Designing a minibinder against a Dabb family protein

The binder covered a mostly helical surface of a Dabb family protein from an Acidimicrobiia bacterium, where exposed nonpolar side chains lay among charged ones, next to a few strand residues.

Target sequence: MIRHVVMFKFRDDADEAQRQAVHDAVATMPEATGVTEAYAIGPDLGLAEGNFDFAVVGDFADQEAYLTYRDHPEHKRIVFDIIRPAITDRAAIQFEIP

The starting minibinder, 80 residues long: DHYAEIFERYLDRILSNPELSEEEVYALAAEAQREAREELARRAPGMSPEEAAREEREVIEERSRFLDPIARRLGIFLDV

Here is the predicted structure of the unmutated complex.
């Protein structure tokens, strides 16, 4: 199984409505792609300085499932149209889990 | 097909003009999508629901292919 983890920071000028639009768009990914196992997303809790602002954690049965998610037209659409215009930084990793 | 030609025209404009700002590239990509959706709307009268669904999938698929080189041009990953 593959765990995919992404974190990003919002632009300073991204208001609450834009941040909510990002959240809502990411939340559609399990249903739209049909290849996720576990999927957990949300804003940072603000418990420490220097944290990223938002996290996406998705589990996929194998590499083919992850690549299907990554290359999915709806995933590309929300990233290009909604997410990338609202963020400054992104960090990501995919690693194997049992 | 009709939609591929629209996206290819905009892609050619973007890739042929390395001086375009990120904002200008986003604007041209948005124009490509608007023109493709307008073309679909012009063709939709007289289509069955199945034909319309098929054409909409073509627009989605052509845009998906178009976005890959645009993302490379902008230095971004299309992944979250």

All structures were modeled, and every statement about binding is a prediction from them rather than a measurement. Below, binder residues go by position, while labels such as F80 always mean the target. Each variant was made from the working design, the best so far, and compared with it.

The first variant changed Y to Q at position 26 in helix 2, and I to S at 76 and D to L at 79 in the tail loop. The tyrosine had rested on F80 and P85 and the isoleucine on R84, while the aspartate had hydrogen-bonded to Y66, touched R70 and H75, and formed a salt bridge with R90. Computed binding fell sharply. Glutamine only grazed the target, serine made no steady contact, and leucine kept a backbone bond to R90 but lost the side-chain bonds, so several losses probably added up.

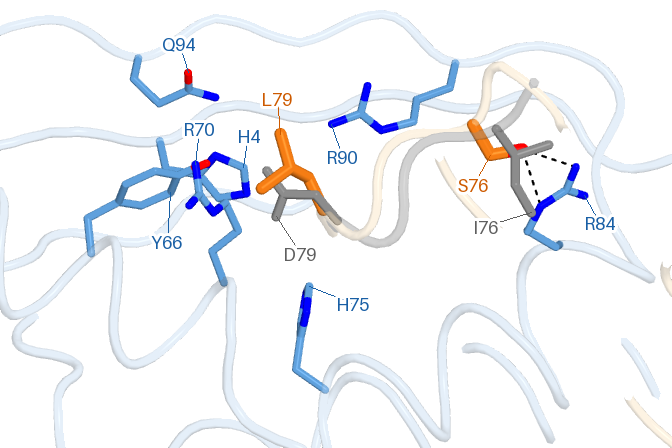
D to L at 79 and I to S at 76 near Y66, R84 and R90, with old side chains gray, new ones orange and target residues blue. The close-ups each come from a single predicted structure, whose polar contacts are dashed; the discussion ignores those that don't recur across predictions.

In helix 3, R to N at position 63 and S to A at 64 replaced a salt bridge partner of D81 and a serine that touched P73 and hydrogen-bonded to K76. The variant was predicted to bind far worse. Alanine still met P73, but both polar links were gone, asparagine presumably being too short to reach D81.

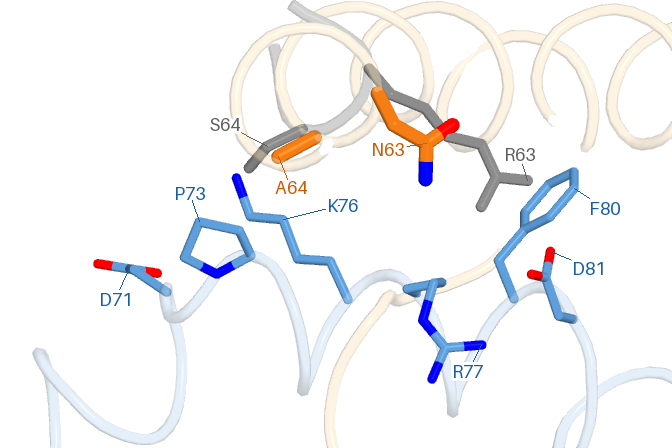
S to A at 64 and R to N at 63, with P73, K76 and D81.

Next came I to K at position 60, D to L at 68 and D to A at 79. The old residues had contacted P73, K76 and the Y66/R90 site, respectively. This was a much poorer predicted binder, with no reliable placement on the target. Removing two acids and adding a lysine may have suited this basic surface badly.

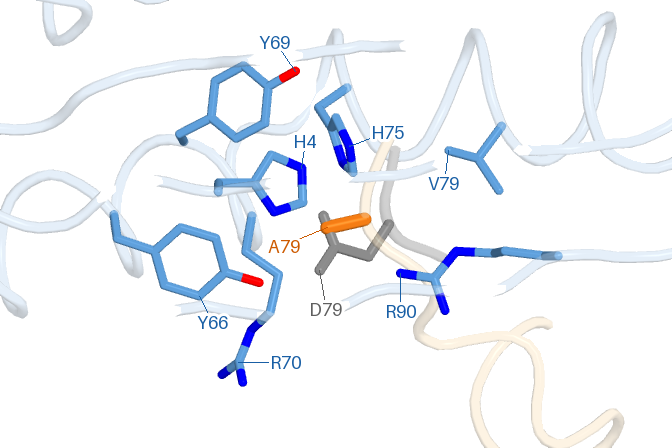
D to A at 79, with Y66, R70 and R90.

D to L at position 79, again replacing the R90 salt bridge partner, was combined with I to V at 60 and L to I at 74, which had lain against P73 and F80. Computed binding went down. Valine and isoleucine scarcely reached those partners and the charge pair was lost, which apparently outweighed new bonds from position 22 to R84 and position 26 to F80.

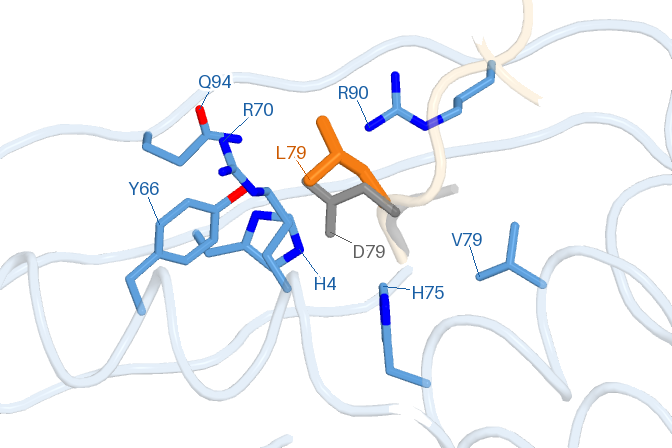
D to L at 79, with Y66, H75 and R90.

At the tail's end, L became M at position 78 and V became A at 80. Leucine had packed against K76, V79 and F80, and valine against V79 and I83. The model rated this variant less likely to bind. Methionine gained a backbone bond to H75 but missed F80, and alanine kept only its backbone bonds, suggesting that nonpolar packing mattered here.

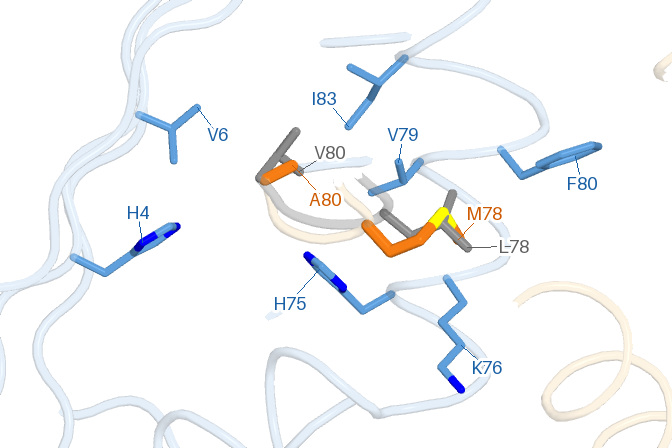
V to A at 80 and L to M at 78, with V79, F80 and I83.

Y to F at position 26 and L to F at 78 altered two residues touching F80, while D to R at 68 altered the salt bridge partner of K76. Predicted binding was far worse, and the complex could not be modeled with confidence. Repulsion between arginine and K76 was a plausible but untested cause.

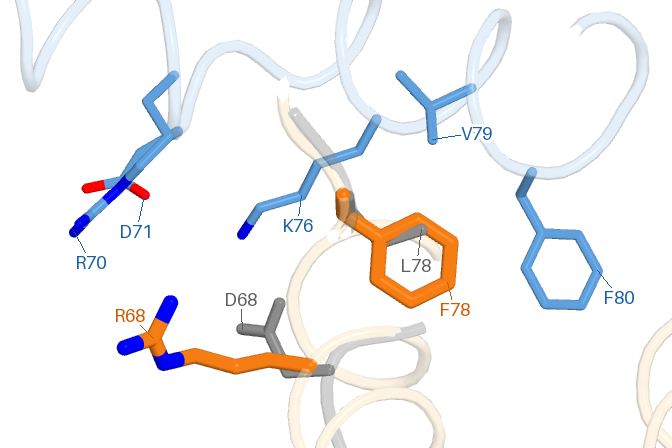
L to F at 78 and D to R at 68, with K76, V79 and F80.

R to Y at position 63 came with F to L at 77. Arginine had paired with D81, and phenylalanine had only brushed V79, R84 and R90. The variant was predicted to bind better and became the working design. Tyrosine packed against R77 and D81 and hydrogen-bonded to D81, as did the glutamine at position 33, while leucine made a backbone bond to R84. A ring bearing a hydroxyl may have helped by offering both packing and polarity, though neither replacement was tried alone.

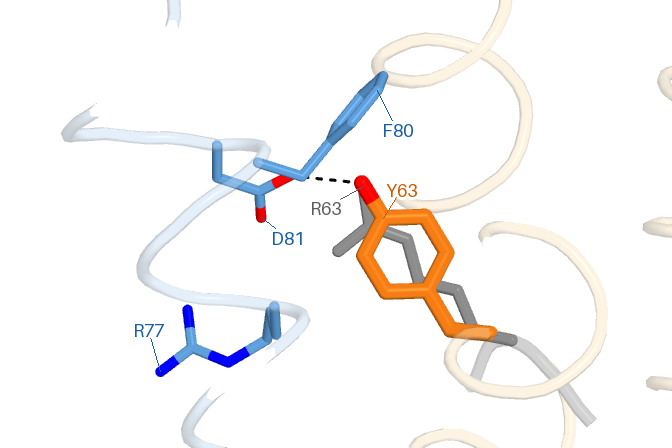
R to Y at 63, with R77, F80 and D81.

The tail then received I to T at position 76, which lay on R84, and D to N at 79, which paired with R90. Computed binding dropped steeply. Threonine still touched R84, and asparagine kept the Y66 bond but not the salt bridge. The charge at 79 seemed important, although threonine may have shared the blame.

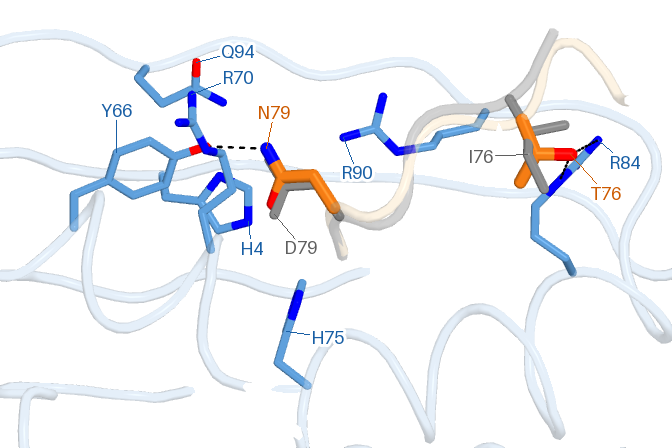
D to N at 79 and I to T at 76, with Y66, R84 and R90.

Q to H at position 33 and S to Q at 64 exchanged residues hydrogen-bonded to D81 and K76. The result was far less likely to bind, by the model. Histidine hardly met D81, and glutamine bonded to the D71 backbone instead of K76, perhaps being too long for serine's place.

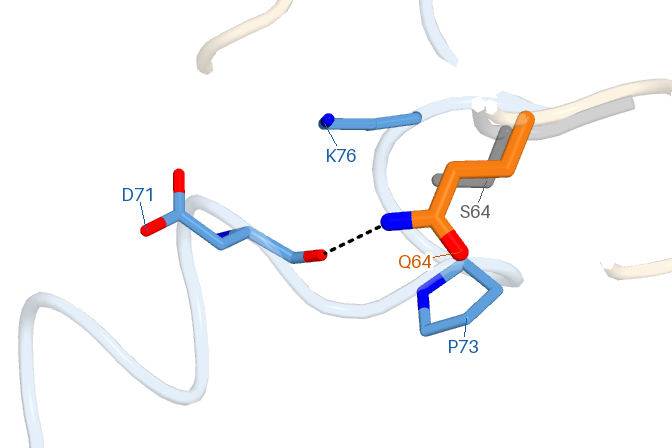
S to Q at 64, with D71, P73 and K76.

Another variant changed Y to W at position 63, L to Y at 78 and V to N at 80. The old residues had contacted R77 and D81, the K76/V79/F80 patch, and V6, V79 and I83, respectively. It was predicted to bind much worse. Tryptophan moved to F80, tyrosine missed F80, and asparagine lost valine's packing and backbone bonds, probably being too polar for that site.

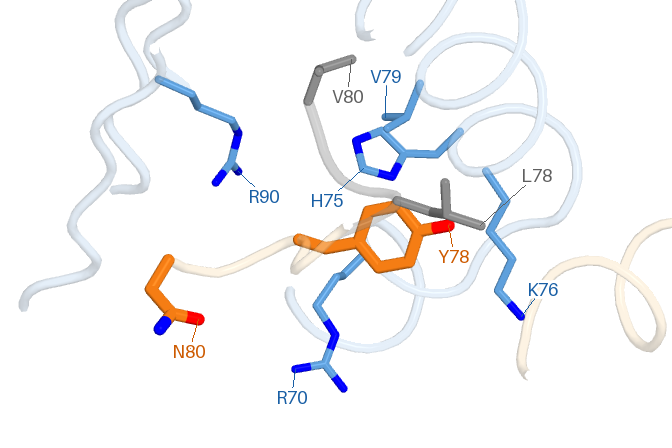
V to N at 80 and L to Y at 78 near H75, V79 and R90, with the old binder overlaid on the new pose.

A to M at position 29, which touched F80, accompanied D to E at 79, the partner of Y66 and R90. Computed binding went far down, and no dependable pose emerged. The charge was preserved, so added length at either site may have been the problem.

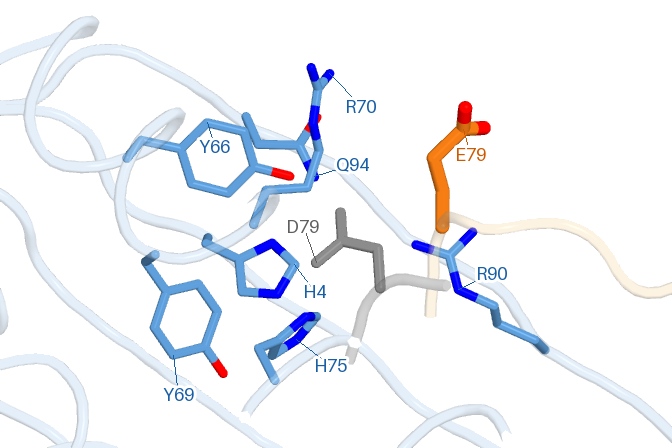
D to E at 79, with Y66, H75 and R90.

R to E at position 37, I to L at 60 and S to A at 64 followed. Arginine had no steady contact, isoleucine touched P73, and serine bonded to K76. Predicted binding was about unchanged, and the working design stayed. Glutamate made no steady contact either, leucine spread across P73, E74 and R77, and alanine lost the K76 bonds. A gain at 60 may have offset a loss at 64.

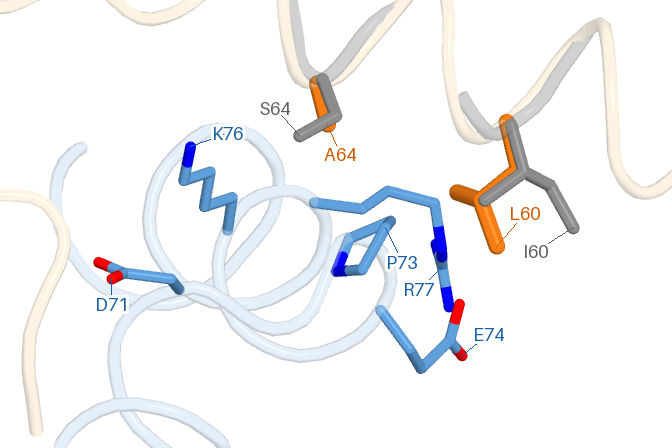
S to A at 64 and I to L at 60, with P73, E74, K76 and R77.

I to Q at position 60 replaced a P73 contact, while L to I at 74 and L to F at 78 replaced two F80 contacts. This made a poorer predicted binder. The first two barely reached the target, phenylalanine missed F80, and position 79 lost its Y66 bond, hinting that the larger ring disturbed the tail.

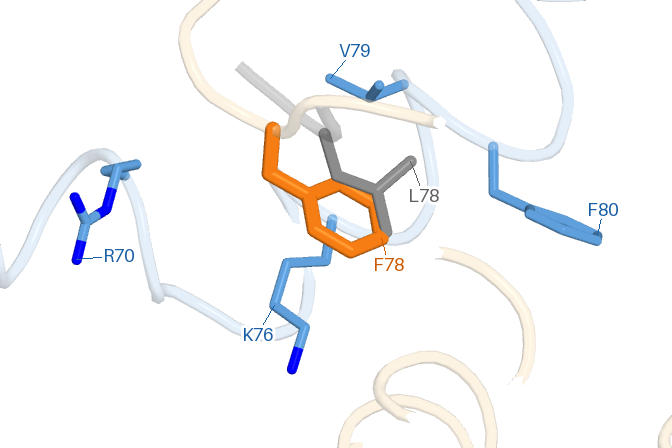
L to F at 78, with K76, V79 and F80.

Three neighbors changed together: L to F at position 77, L to M at 78 and D to A at 79. They had held R84, the K76/V79/F80 patch and the Y66/R90 site. The model made binding much less likely. Phenylalanine had no steady partner, methionine shifted toward R84, I87 and R90, and alanine kept just a backbone bond to R90, so the tail appeared to have slipped.

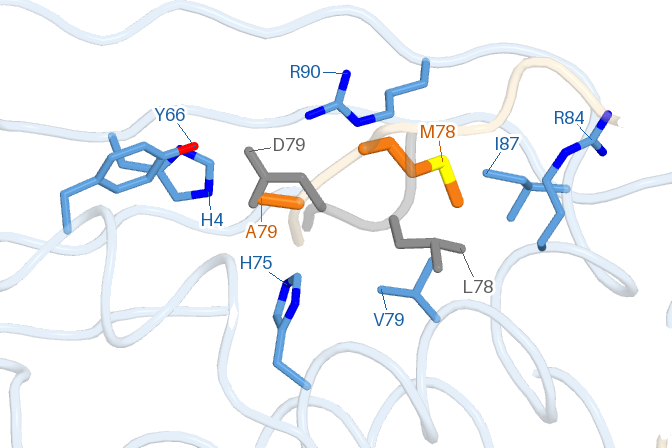
D to A at 79 and L to M at 78, with V79, R84, I87 and R90.

D to E at position 68 and I to L at 76 involved the partners of K76 and R84. Computed binding decreased greatly. Both contacts survived, and small losses at positions 64, 78 and 79 did not clearly explain so large a drop.

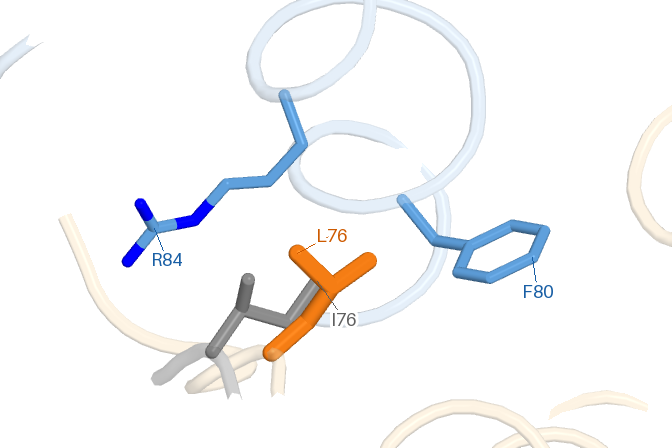
I to L at 76, with F80 and R84.

L to M at position 67 and I to V at 76 swapped residues resting on F80 and R84. The variant was a far poorer predicted binder. Without a trustworthy pose, contacts could not explain why such mild changes cost so much.

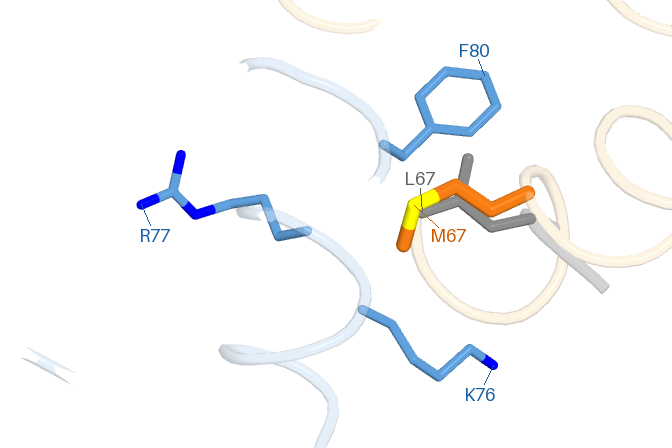
L to M at 67, with K76, R77 and F80.

Helix 3 next took I to Q at position 60, L to N at 67 and D to R at 68, where it had met P73, F80 and K76. Binding was predicted to be far worse, and the binder's placement was uncertain. Two nonpolar contacts had turned polar and a positive charge had been set near K76, any of which could have hurt.

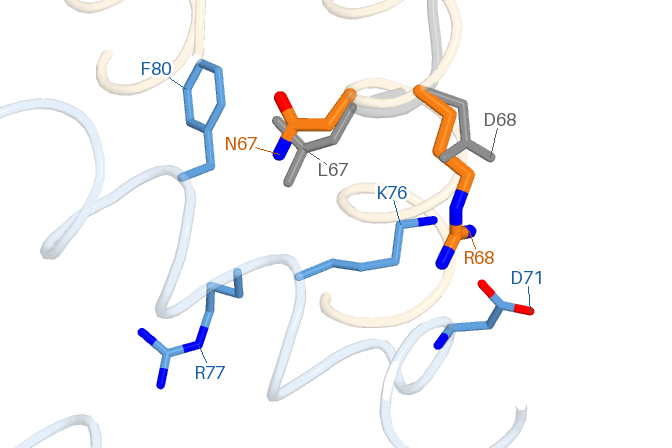
L to N at 67 and D to R at 68 near K76 and F80, with the variant overlaid on the earlier pose.

I to F at position 60 and L to Q at 67 again replaced contacts with P73 and F80. Computed binding fell a long way. Phenylalanine reached P73, E74 and R77, glutamine still touched F80, and position 33 lost its D81 bond. An amide was probably a poor substitute for leucine against the F80 ring.

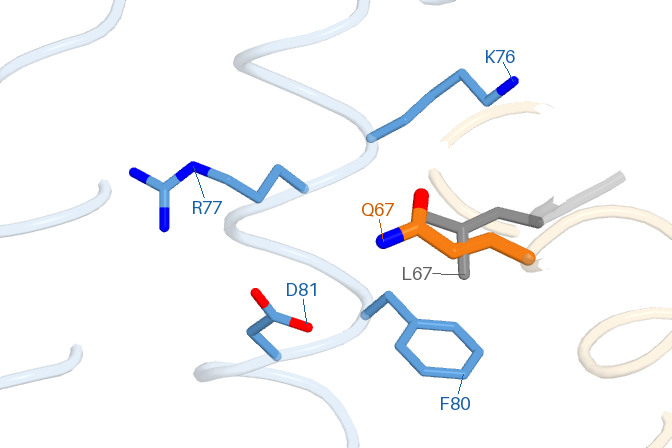
L to Q at 67, with K76, F80 and D81.

A to V at position 52 and V to I at 59, neither in steady contact with the target, joined I to L at 60, which touched P73. Computed binding went up, and this became the working design. Leucine again covered P73, E74 and R77, this time with serine retained at 64, and position 76 gained contact with F80. The broader packing probably helped, though the other two replacements may have acted within the binder.

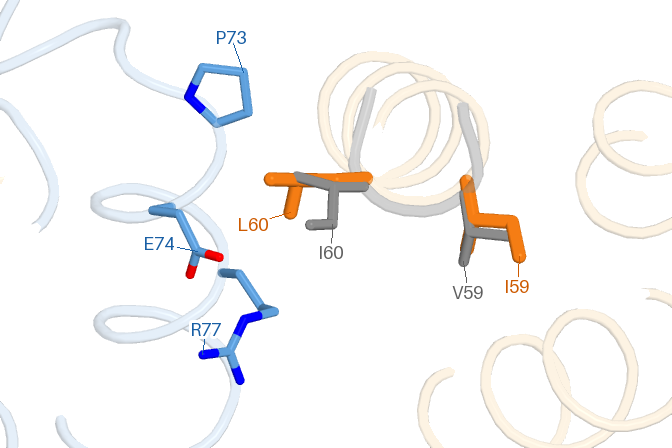
I to L at 60 and V to I at 59, with P73, E74 and R77.

That design was the best overall and was predicted to bind far better than the start, with a confidently modeled interface. It carried V at 52, I at 59, L at 60, Y at 63 and L at 77.

Final sequence: DHYAEIFERYLDRILSNPELSEEEVYALAAEAQREAREELARRAPGMSPEEVAREEREILEEYSRFLDPIARRLGILLDV

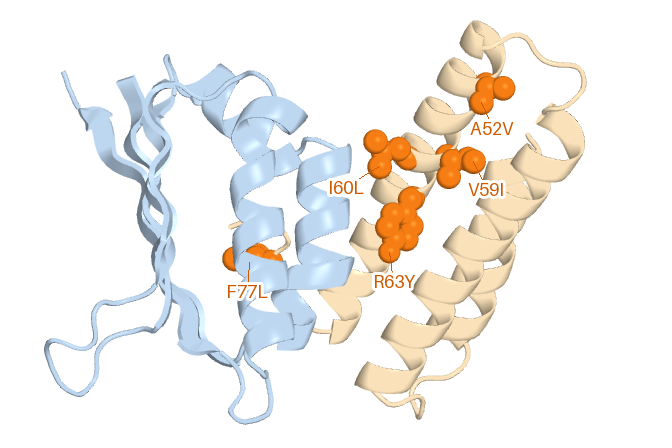
The final complex, with the target pale blue, the binder pale orange and changed side chains as orange spheres.

The predictions favored a binder that surrounded F80 with largely nonpolar side chains: tyrosine at 26, alanine at 29, leucines at 67, 74 and 78, and isoleucines at 70 and 76. They also favored leucine at 60 over P73, E74 and R77, leucine at 77 with its backbone bonded to R84, and valine at 80 against V6, V79 and I83. The preferred polar partners were glutamine at 33 and tyrosine at 63 for D81, serine at 64 and aspartate at 68 for K76, and aspartate at 79 for Y66 and R90.

Since replacements always came in groups, individual effects remained inferences. The predictions argued against polar residues at the nonpolar sites, larger side chains at 78, and any replacement tried at 68, 76 or 79, including those that kept the charge or the nonpolar character.